Engineer: The target is a DsbA family protein from Salmonella enterica: MTLNKTVTSDVQENTTIVEFFSFYCPPCYFFSQKLGIDNAIRDSLPAGQKMVKYHAGFLGELGDELTRAWSVAMVAGLEERVEPLLFDAVMVSRTLKTPEDIRAVFVKAGLSAEEYDRMLTSQEVAS

The starting binder is a nanobody: QVQLQESGGGLVQAGGSLRLSCAASGSISSNSVRGWYRQAPGKEREFVAGILSVGITAYADSVKGRFTISRDNAKNTVYLQMNSLKPEDTAVYYCAVFQFPGRGNVINPLAYEDYWGQGTQVTVSS

The predicted pose of the binder on its target:
């Protein structure tokens, strides 16, 4: 029997799984926080593969600010810490009213207010 | 429209094995996640295993190393091989499909569709 690489390998090497979401998106909250499938995918990825989540900024009053904040989380490696806190602040406690409230979440996650503010303007976040 | 039918549930002693099947009728998009959830009495439905269209598999921590998800695209069927079963695995097992627009490596919960089977009972006796 001759194995065909395209038939026997359903997982492509270096495949990046890309997710688009919004903290203001109720289905996204449910998919991420209640159904758990994207967290399970992230935790089960083989070496050389990764999951990257991008925030869509068109929903909600802080949509664009949350997109920039999410970029800070990605550069700082804080996604797993801040994602549930931000979803909770938007969807559950409804306490996310100002950009300063977003910064407070990052401080709670272990990034100083100074470092957060600096990173918001960095080229890595802007790109 | 997708319809899902689970089979293969039943009663098994602890340490035993079962193989669940989920046959789909209708067209499943090239950008989908197929998986298994379970619900025990009095508990919320929880994720068990999933397989993306690109072939990446994912498992809940409670089943890693014991359960294996696989698929047969020619039969439009997904399988869950359950080994080393424990009484706490007792639940109704549901198969599910989540479909997304776009390419198979892109997940978009802003626009997904979901389909669920009716469930199959798995009972593990001690």
């Amino acid at each position: 029997m001759t194995l065909n690489k395209t038939v026997t390998s359903d997982v492509q090497e270096n495949t990046t799984i890309v997710e688009f979401f919004s903290f203001y998106c109720p289905p996204c909250y449910f998919f991420s926080q209640k159904l758990g499938i994207d967290n399970a995918i992230r935790d089960s990825l083989p070496a050389g593969q990764k999951m990257v989540k991008y925030h869509a900024g068109f929903l909600g009053e802080l949509g664009d600010e949350l997109t920039r904040a999410w970029s800070v989380a990605m550069v700082a490696g804080l996604e797993e810490r801040v994602e549930p806190l931000l979803f909770d602040a938007v969807m559950v406690s409804r306490t996310l009213k100002t950009p300063e409230d977003i910064r407070a979440v990052f401080v709670k996650a272990g990034l100083s207010a100074e470092e957060y503010d600096r990173m918001l303007t960095s080229q890595e976040v802007a790109s | 429209q997708v319809q899902l039918q689970e089979s293969g549930g039943g009663l098994v002693q602890a340490g035993g094995s079962l193989r669940l099947s989920c046959a789909a009728s209708g067209s499943i998009s090239s950008n989908s996640v197929r998986g298994w959830y379970r619900q025990a009495p009095g508990k919320e439905r929880e994720f068990v295993a999933g397989i993306l269209s690109v072939g990446i598999t994912a498992y809940a921590d409670s089943v890693k190393g014991r359960f294996t998800i696989s698929r047969d695209n020619a039969k439009n069927t997904v399988y869950l091989q359950m080994n080393s079963l424990k009484p706490e695995d007792t639940a109704v097992y549901y198969c599910a499909v989540f479909q997304f627009p776009g390419r198979g490596n892109v997940i978009n919960p802003l626009a997904y569709e979901d389909y669920w089977g009716q469930g199959t009972q798995v009972t593990v006796s001690s």

How does it sit, numbering each chain sequentially rather than by an antibody scheme?

Analyst: All structures here are computed, and the binding outcomes are predictions drawn from them. The binder's CDR3 runs alongside a target strand, with N105 and I107 making backbone hydrogen bonds to target V18 and F20. Binder F98, F100, P109 and Y112 gather around target F31. CDR2 and the framework cover target L35, I37, A40 and I41.

Engineer: The first candidate has T57->S and F98->V. In CDR2, T57 grazes target S44; in CDR3, F98 lies against target F31, L35 and I37. Summarise the consequence for binding.

Analyst: Reduced binding is predicted, with no reliable placement of the binder. Valine may be too short to span that hydrophobic patch, though the serine could contribute.

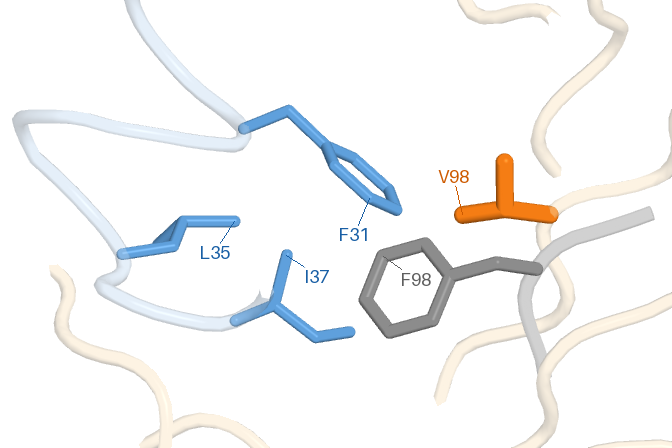
F98->V beside target F31, L35 and I37, with the old side chain gray, the new one orange and target residues blue. The close-ups each come from a single predicted structure, whose polar contacts are dashed; the text counts only contacts that most of the models share.

Engineer: Take V54->I and T57->Q in CDR2. V54 skims target D10, V11, Q12 and I17, and T57 skims S44. Is binding tightened or loosened?

Analyst: Tightened, by the look of the model, so this becomes the running best. I54 brushes only target I17, and Q57 still brushes S44. Binder Y112 gains target P27, while L52 leaves I17. These light contacts neither explain the gain nor single out one substitution.

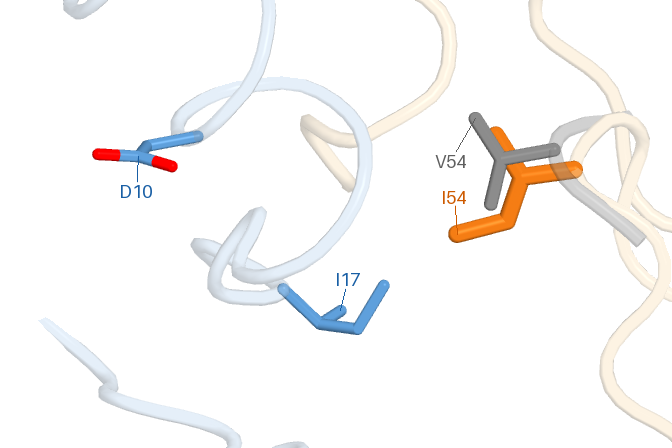
V54->I with target D10 and I17.

Engineer: What happens with N105->G and I107->T in CDR3? N105 touches target T15 and hydrogen-bonds to the T16 and V18 backbone. I107 meets target I17, E19 and F31 and pairs with the V18 and F20 backbone.

Analyst: Predicted binding deteriorates sharply, and no dependable pose emerges. Glycine adds flexibility and threonine removes hydrophobic surface, so either might unsettle the strand pairing.

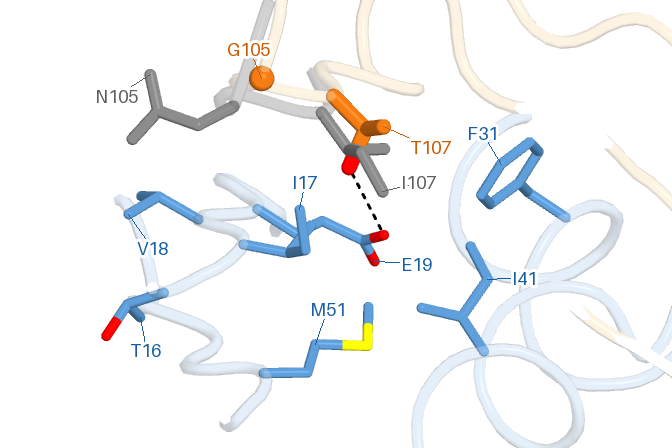
I107->T and N105->G with target T16, I17, V18, E19 and F31.

Engineer: Summarise the effect of I107->F alone, which replaces that same isoleucine along the target strand.

Analyst: Reduced binding is expected. F107 keeps the backbone bonds and target I17 and E19, but trades F31 for I41. Binder F98 also loses target F31, and I56 loses P46. The ring probably fits here less well than a compact branched chain.

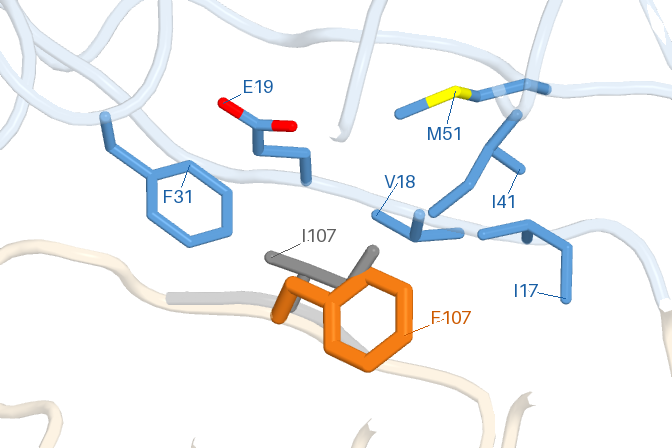
I107->F with target I17, V18, E19, F31 and I41.

Engineer: Binder L52, in CDR2, touches target I41, and Y112, in CDR3, touches P27. Do L52->W and Y112->F tighten or loosen binding?

Analyst: They loosen it in the model. W52 adds target I17 and F112 adds F30, but binder F98 loses F31 and I56 loses P46. The added contacts may come at the expense of neighbouring ones.

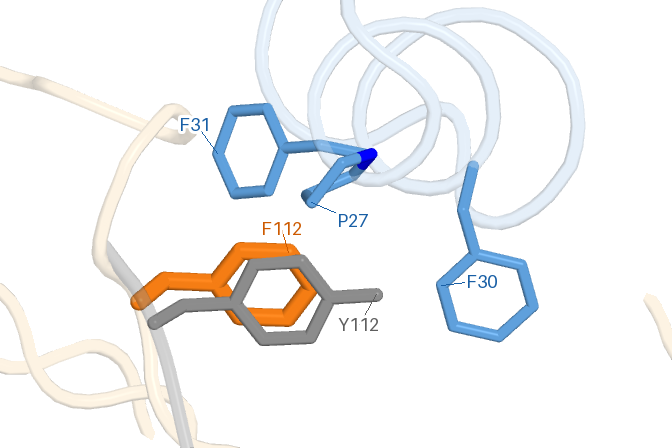
Y112->F with target P27, F30 and F31.

Engineer: In CDR3, N108 grazes target F20, while P109 rests against E19, C28 and F31. What happens with N108->I and P109->L?

Analyst: Predicted binding improves, giving a new running best. I108 still only grazes target F20. L109 keeps proline's partners, adds F21 and forms a backbone hydrogen bond with F20. Binder Y112 gains a bond to the target P27 backbone, although F98 loses I37 and I107 loses F31. Unlike proline, leucine has a backbone NH to donate, which plausibly extends the strand pairing.

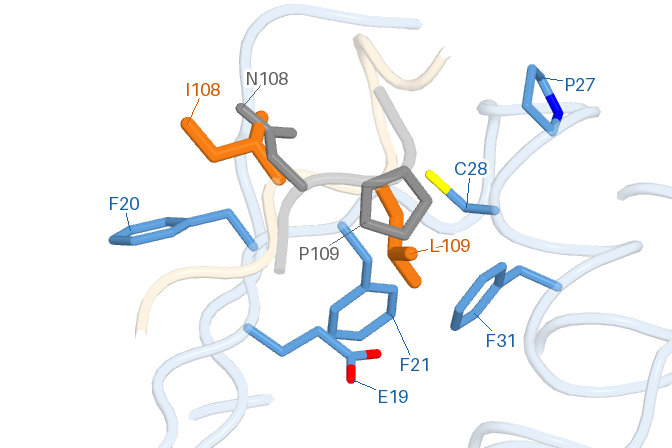
P109->L and N108->I with target E19, F20, F21, C28 and F31.

Engineer: Summarise F100->M with L109->F. Both CDR3 residues touch target F31, and L109 also has E19, F21, C28 and the F20 backbone bond.

Analyst: Greatly reduced binding is predicted, without a trustworthy pose. Losing the aromatic partner for target F31 could matter, but the two substitutions cannot be separated.

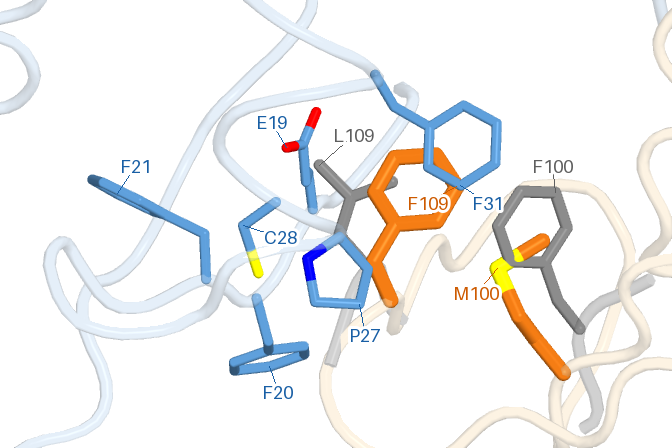
L109->F and F100->M with target E19, F20, F21, C28 and F31.

Engineer: Binder G50, in CDR2, has no steady contact, while L109 holds the partners just described. With G50->L and L109->W, is binding tightened or loosened?

Analyst: Seemingly neither in the model, so the running best stays. L50 reaches target I37 and I41, and binder Q57 gains a backbone bond to S44. W109 keeps target E19, C28 and F31 but drops F21 and the F20 bond. Binder Y37 loses its bond to target L35, F98 loses L35, and F100 loses F31. Gains and losses may cancel.

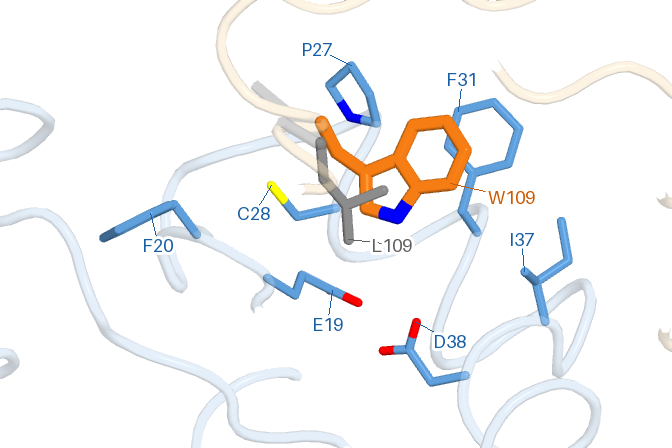
L109->W with target E19, F20, C28 and F31.

Engineer: What happens with I107->V and L110->D? I107 pairs with the target strand and touches I17 and E19. L110, also in CDR3, nestles among target F20, F21, C25 and F58.

Analyst: Predicted binding falls steeply, and the binder finds no convincing position. Burying a charge among those hydrophobic residues is likely costly, though shortening I107 may also hurt.

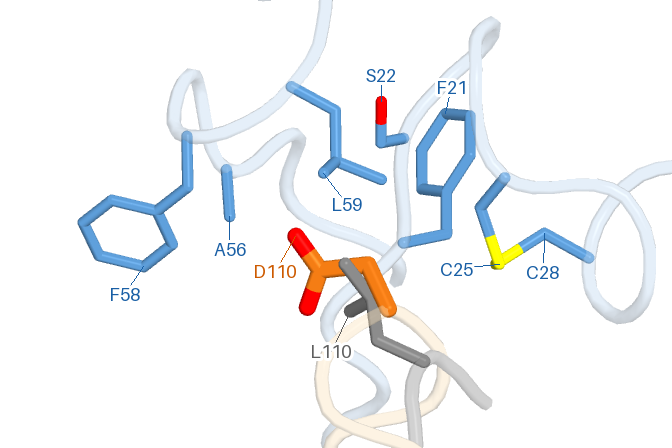
L110->D with target F21, C25, C28 and F58.

Engineer: Summarise F98->D, where the binder's ring currently meets target F31 and L35.

Analyst: Much weaker binding is expected, with no credible pose. This substitution stands alone, and together with the valine candidate it suggests the patch needs a large nonpolar side chain.

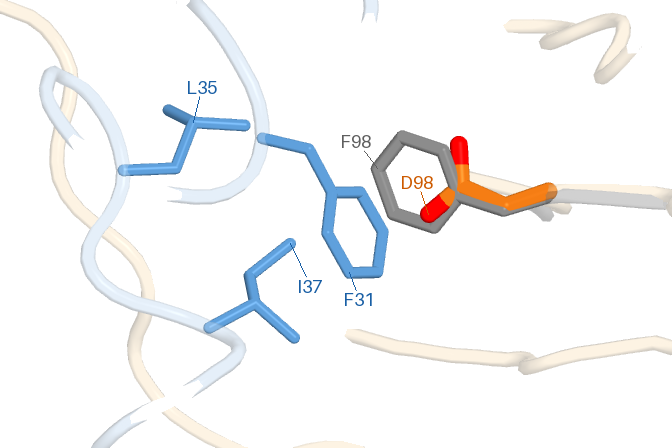
F98->D with target F31, L35 and I37.

Engineer: Binder F100 leans on target F31, and L110 sits among F20, F21, C25 and F58. Do F100->I and L110->V tighten or loosen binding?

Analyst: They loosen it greatly in the model, and the pose shifts. I100 keeps target F31. V110 keeps leucine's partners and adds S22, A56 and a backbone bond with F20. Other contacts rearrange, with binder Y37 losing its bond to target L35, F47 losing A40 and I54 losing I17. The smaller side chains may pull the loop inward at the expense of the wider interface.

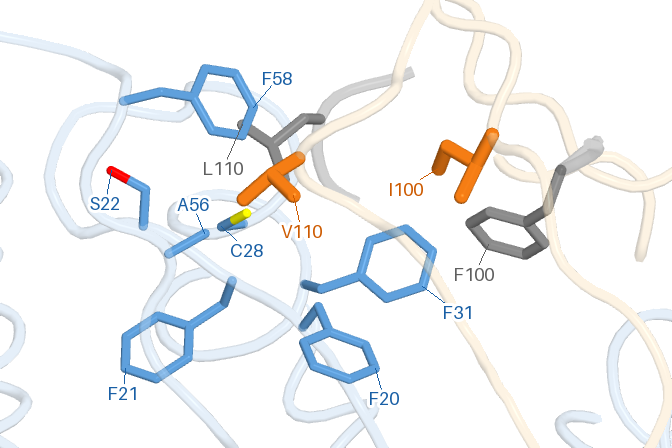
L110->V and F100->I with target F20, F21, S22, F31, A56 and F58.

Engineer: What happens with F100->Y and L109->F, again replacing two neighbours of target F31?

Analyst: Predicted binding deteriorates severely, leaving no reliable pose. Both candidates with F109 also alter F100, so the cause stays open. Bulk at 109 alone is a poor explanation, since tryptophan was tolerated alongside G50->L.

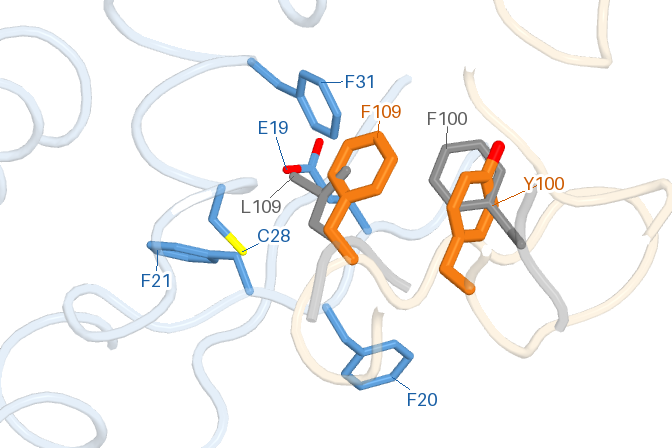
L109->F and F100->Y with target E19, F20, F21, C28 and F31.

Engineer: Summarise G50->E with I108->K. Binder G50 makes no steady contact, and I108 only skims target F20.

Analyst: A large reduction is predicted, and the placement is uncertain. Leucine at 50 reached target I37 and I41, so glutamate may face a hydrophobic surface that suits it poorly. The lysine's share is unknown.

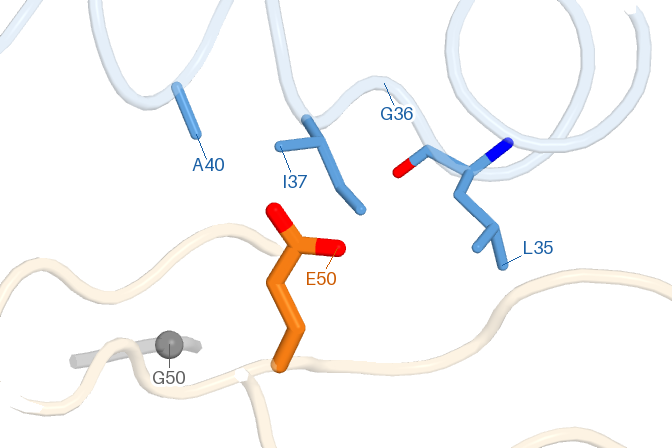
G50->E with target L35, G36, I37 and A40.

Engineer: Binder Y59, in CDR2, lightly touches target A40 and S44. Does Y59->E tighten or loosen binding?

Analyst: It loosens it considerably, going by the model. E59 keeps those light contacts, and binder I56 loses target P46. That does not explain so large a drop.

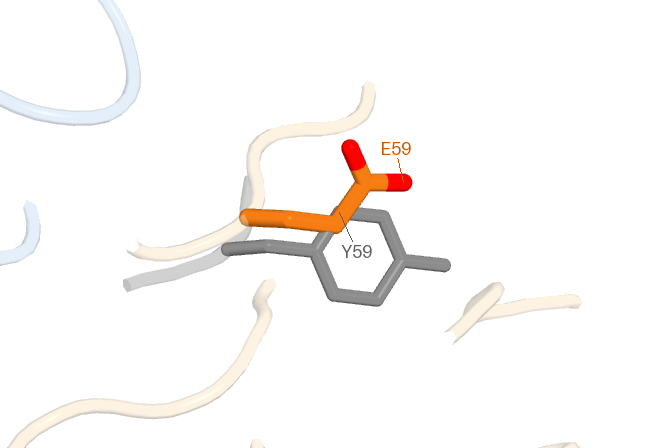
Y59->E, with no target residue close enough to be drawn.

Engineer: What happens with I108->N, which returns the binder residue grazing target F20 to its starting identity?

Analyst: Predicted binding improves greatly, making this the running best. N108 still just grazes F20. Framework E44 gains a salt bridge with target K34, and Y37 gains I37 but loses its L35 bond. Binder L110 loses target F20, and D61 approaches the like-charged target D43. Asparagine may favor a better loop shape, as its own contact explains little. The earlier paired gain can now be credited to P109->L.

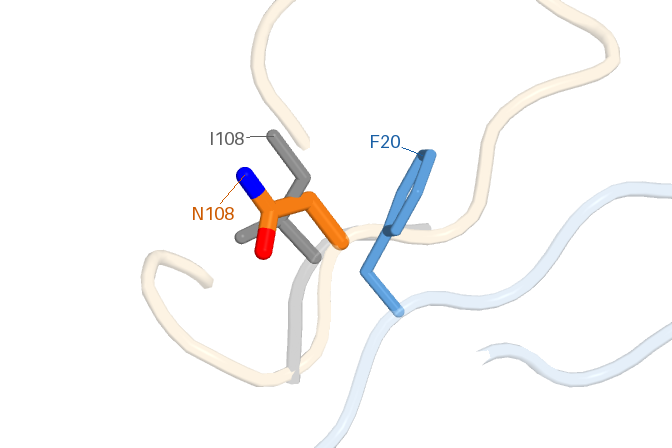
I108->N with target F20.

Engineer: Summarise G55->D with Y112->I. Binder G55, in CDR2, has no steady contact. Y112 touches target P27 and F31 and hydrogen-bonds to the P27 backbone.

Analyst: Greatly reduced binding is predicted. D55 brushes target P46, and I112 keeps only F31. Binder V33 gains target I37 as Y37 loses it, I54 loses I17, and D61 is no longer close to D43. Losing tyrosine's hold on P27 is a plausible cause, though replacing glycine could also strain CDR2.

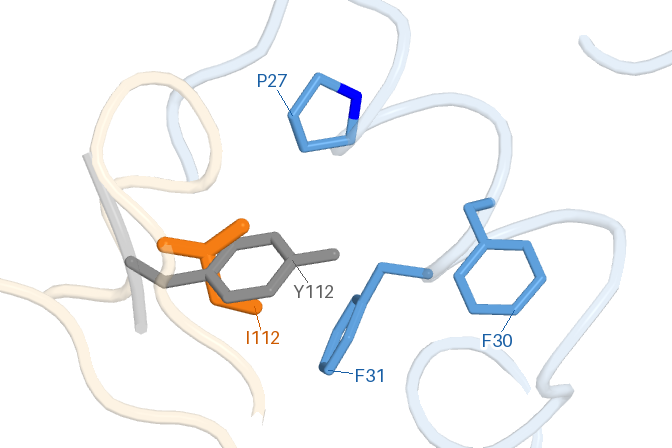
Y112->I with target P27, F30 and F31.

Engineer: Which design comes out best overall?

Analyst: The one carrying V54->I, T57->Q and P109->L, with a confidently modelled interface and predicted binding far better than the start: QVQLQESGGGLVQAGGSLRLSCAASGSISSNSVRGWYRQAPGKEREFVAGILSIGIQAYADSVKGRFTISRDNAKNTVYLQMNSLKPEDTAVYYCAVFQFPGRGNVINLLAYEDYWGQGTQVTVSS

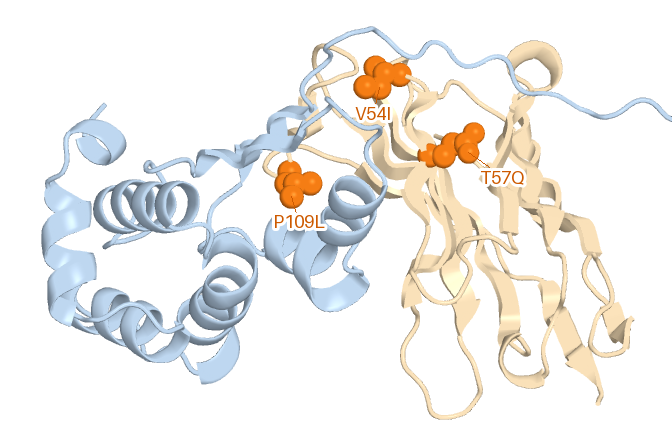
The final complex, target pale blue and binder pale orange, with side chains that differ from the start as orange spheres.

Engineer: What does this target want from a binder?

Analyst: The predictions favor a CDR3 that pairs with the target backbone at V18 and F20, through binder N105, I107 and L109. They prefer isoleucine to phenylalanine at 107, leucine to proline at 109, and asparagine to isoleucine at 108. Binder F98 supplies a large hydrophobic ring for target F31, L35 and I37. Evidence from paired substitutions also supports keeping F100 against target F31, L110 among F21, C25 and F58, and Y112 against P27. Binder Y37, F47 and CDR2 cover the adjoining hydrophobic surface, with Y59 worth retaining.

The predictions disfavor acidic residues at binder positions 59 and 98, and probably at 50 and 110. They also discourage shrinking the hydrophobic CDR3 side chains, or adding contacts that displace existing ones.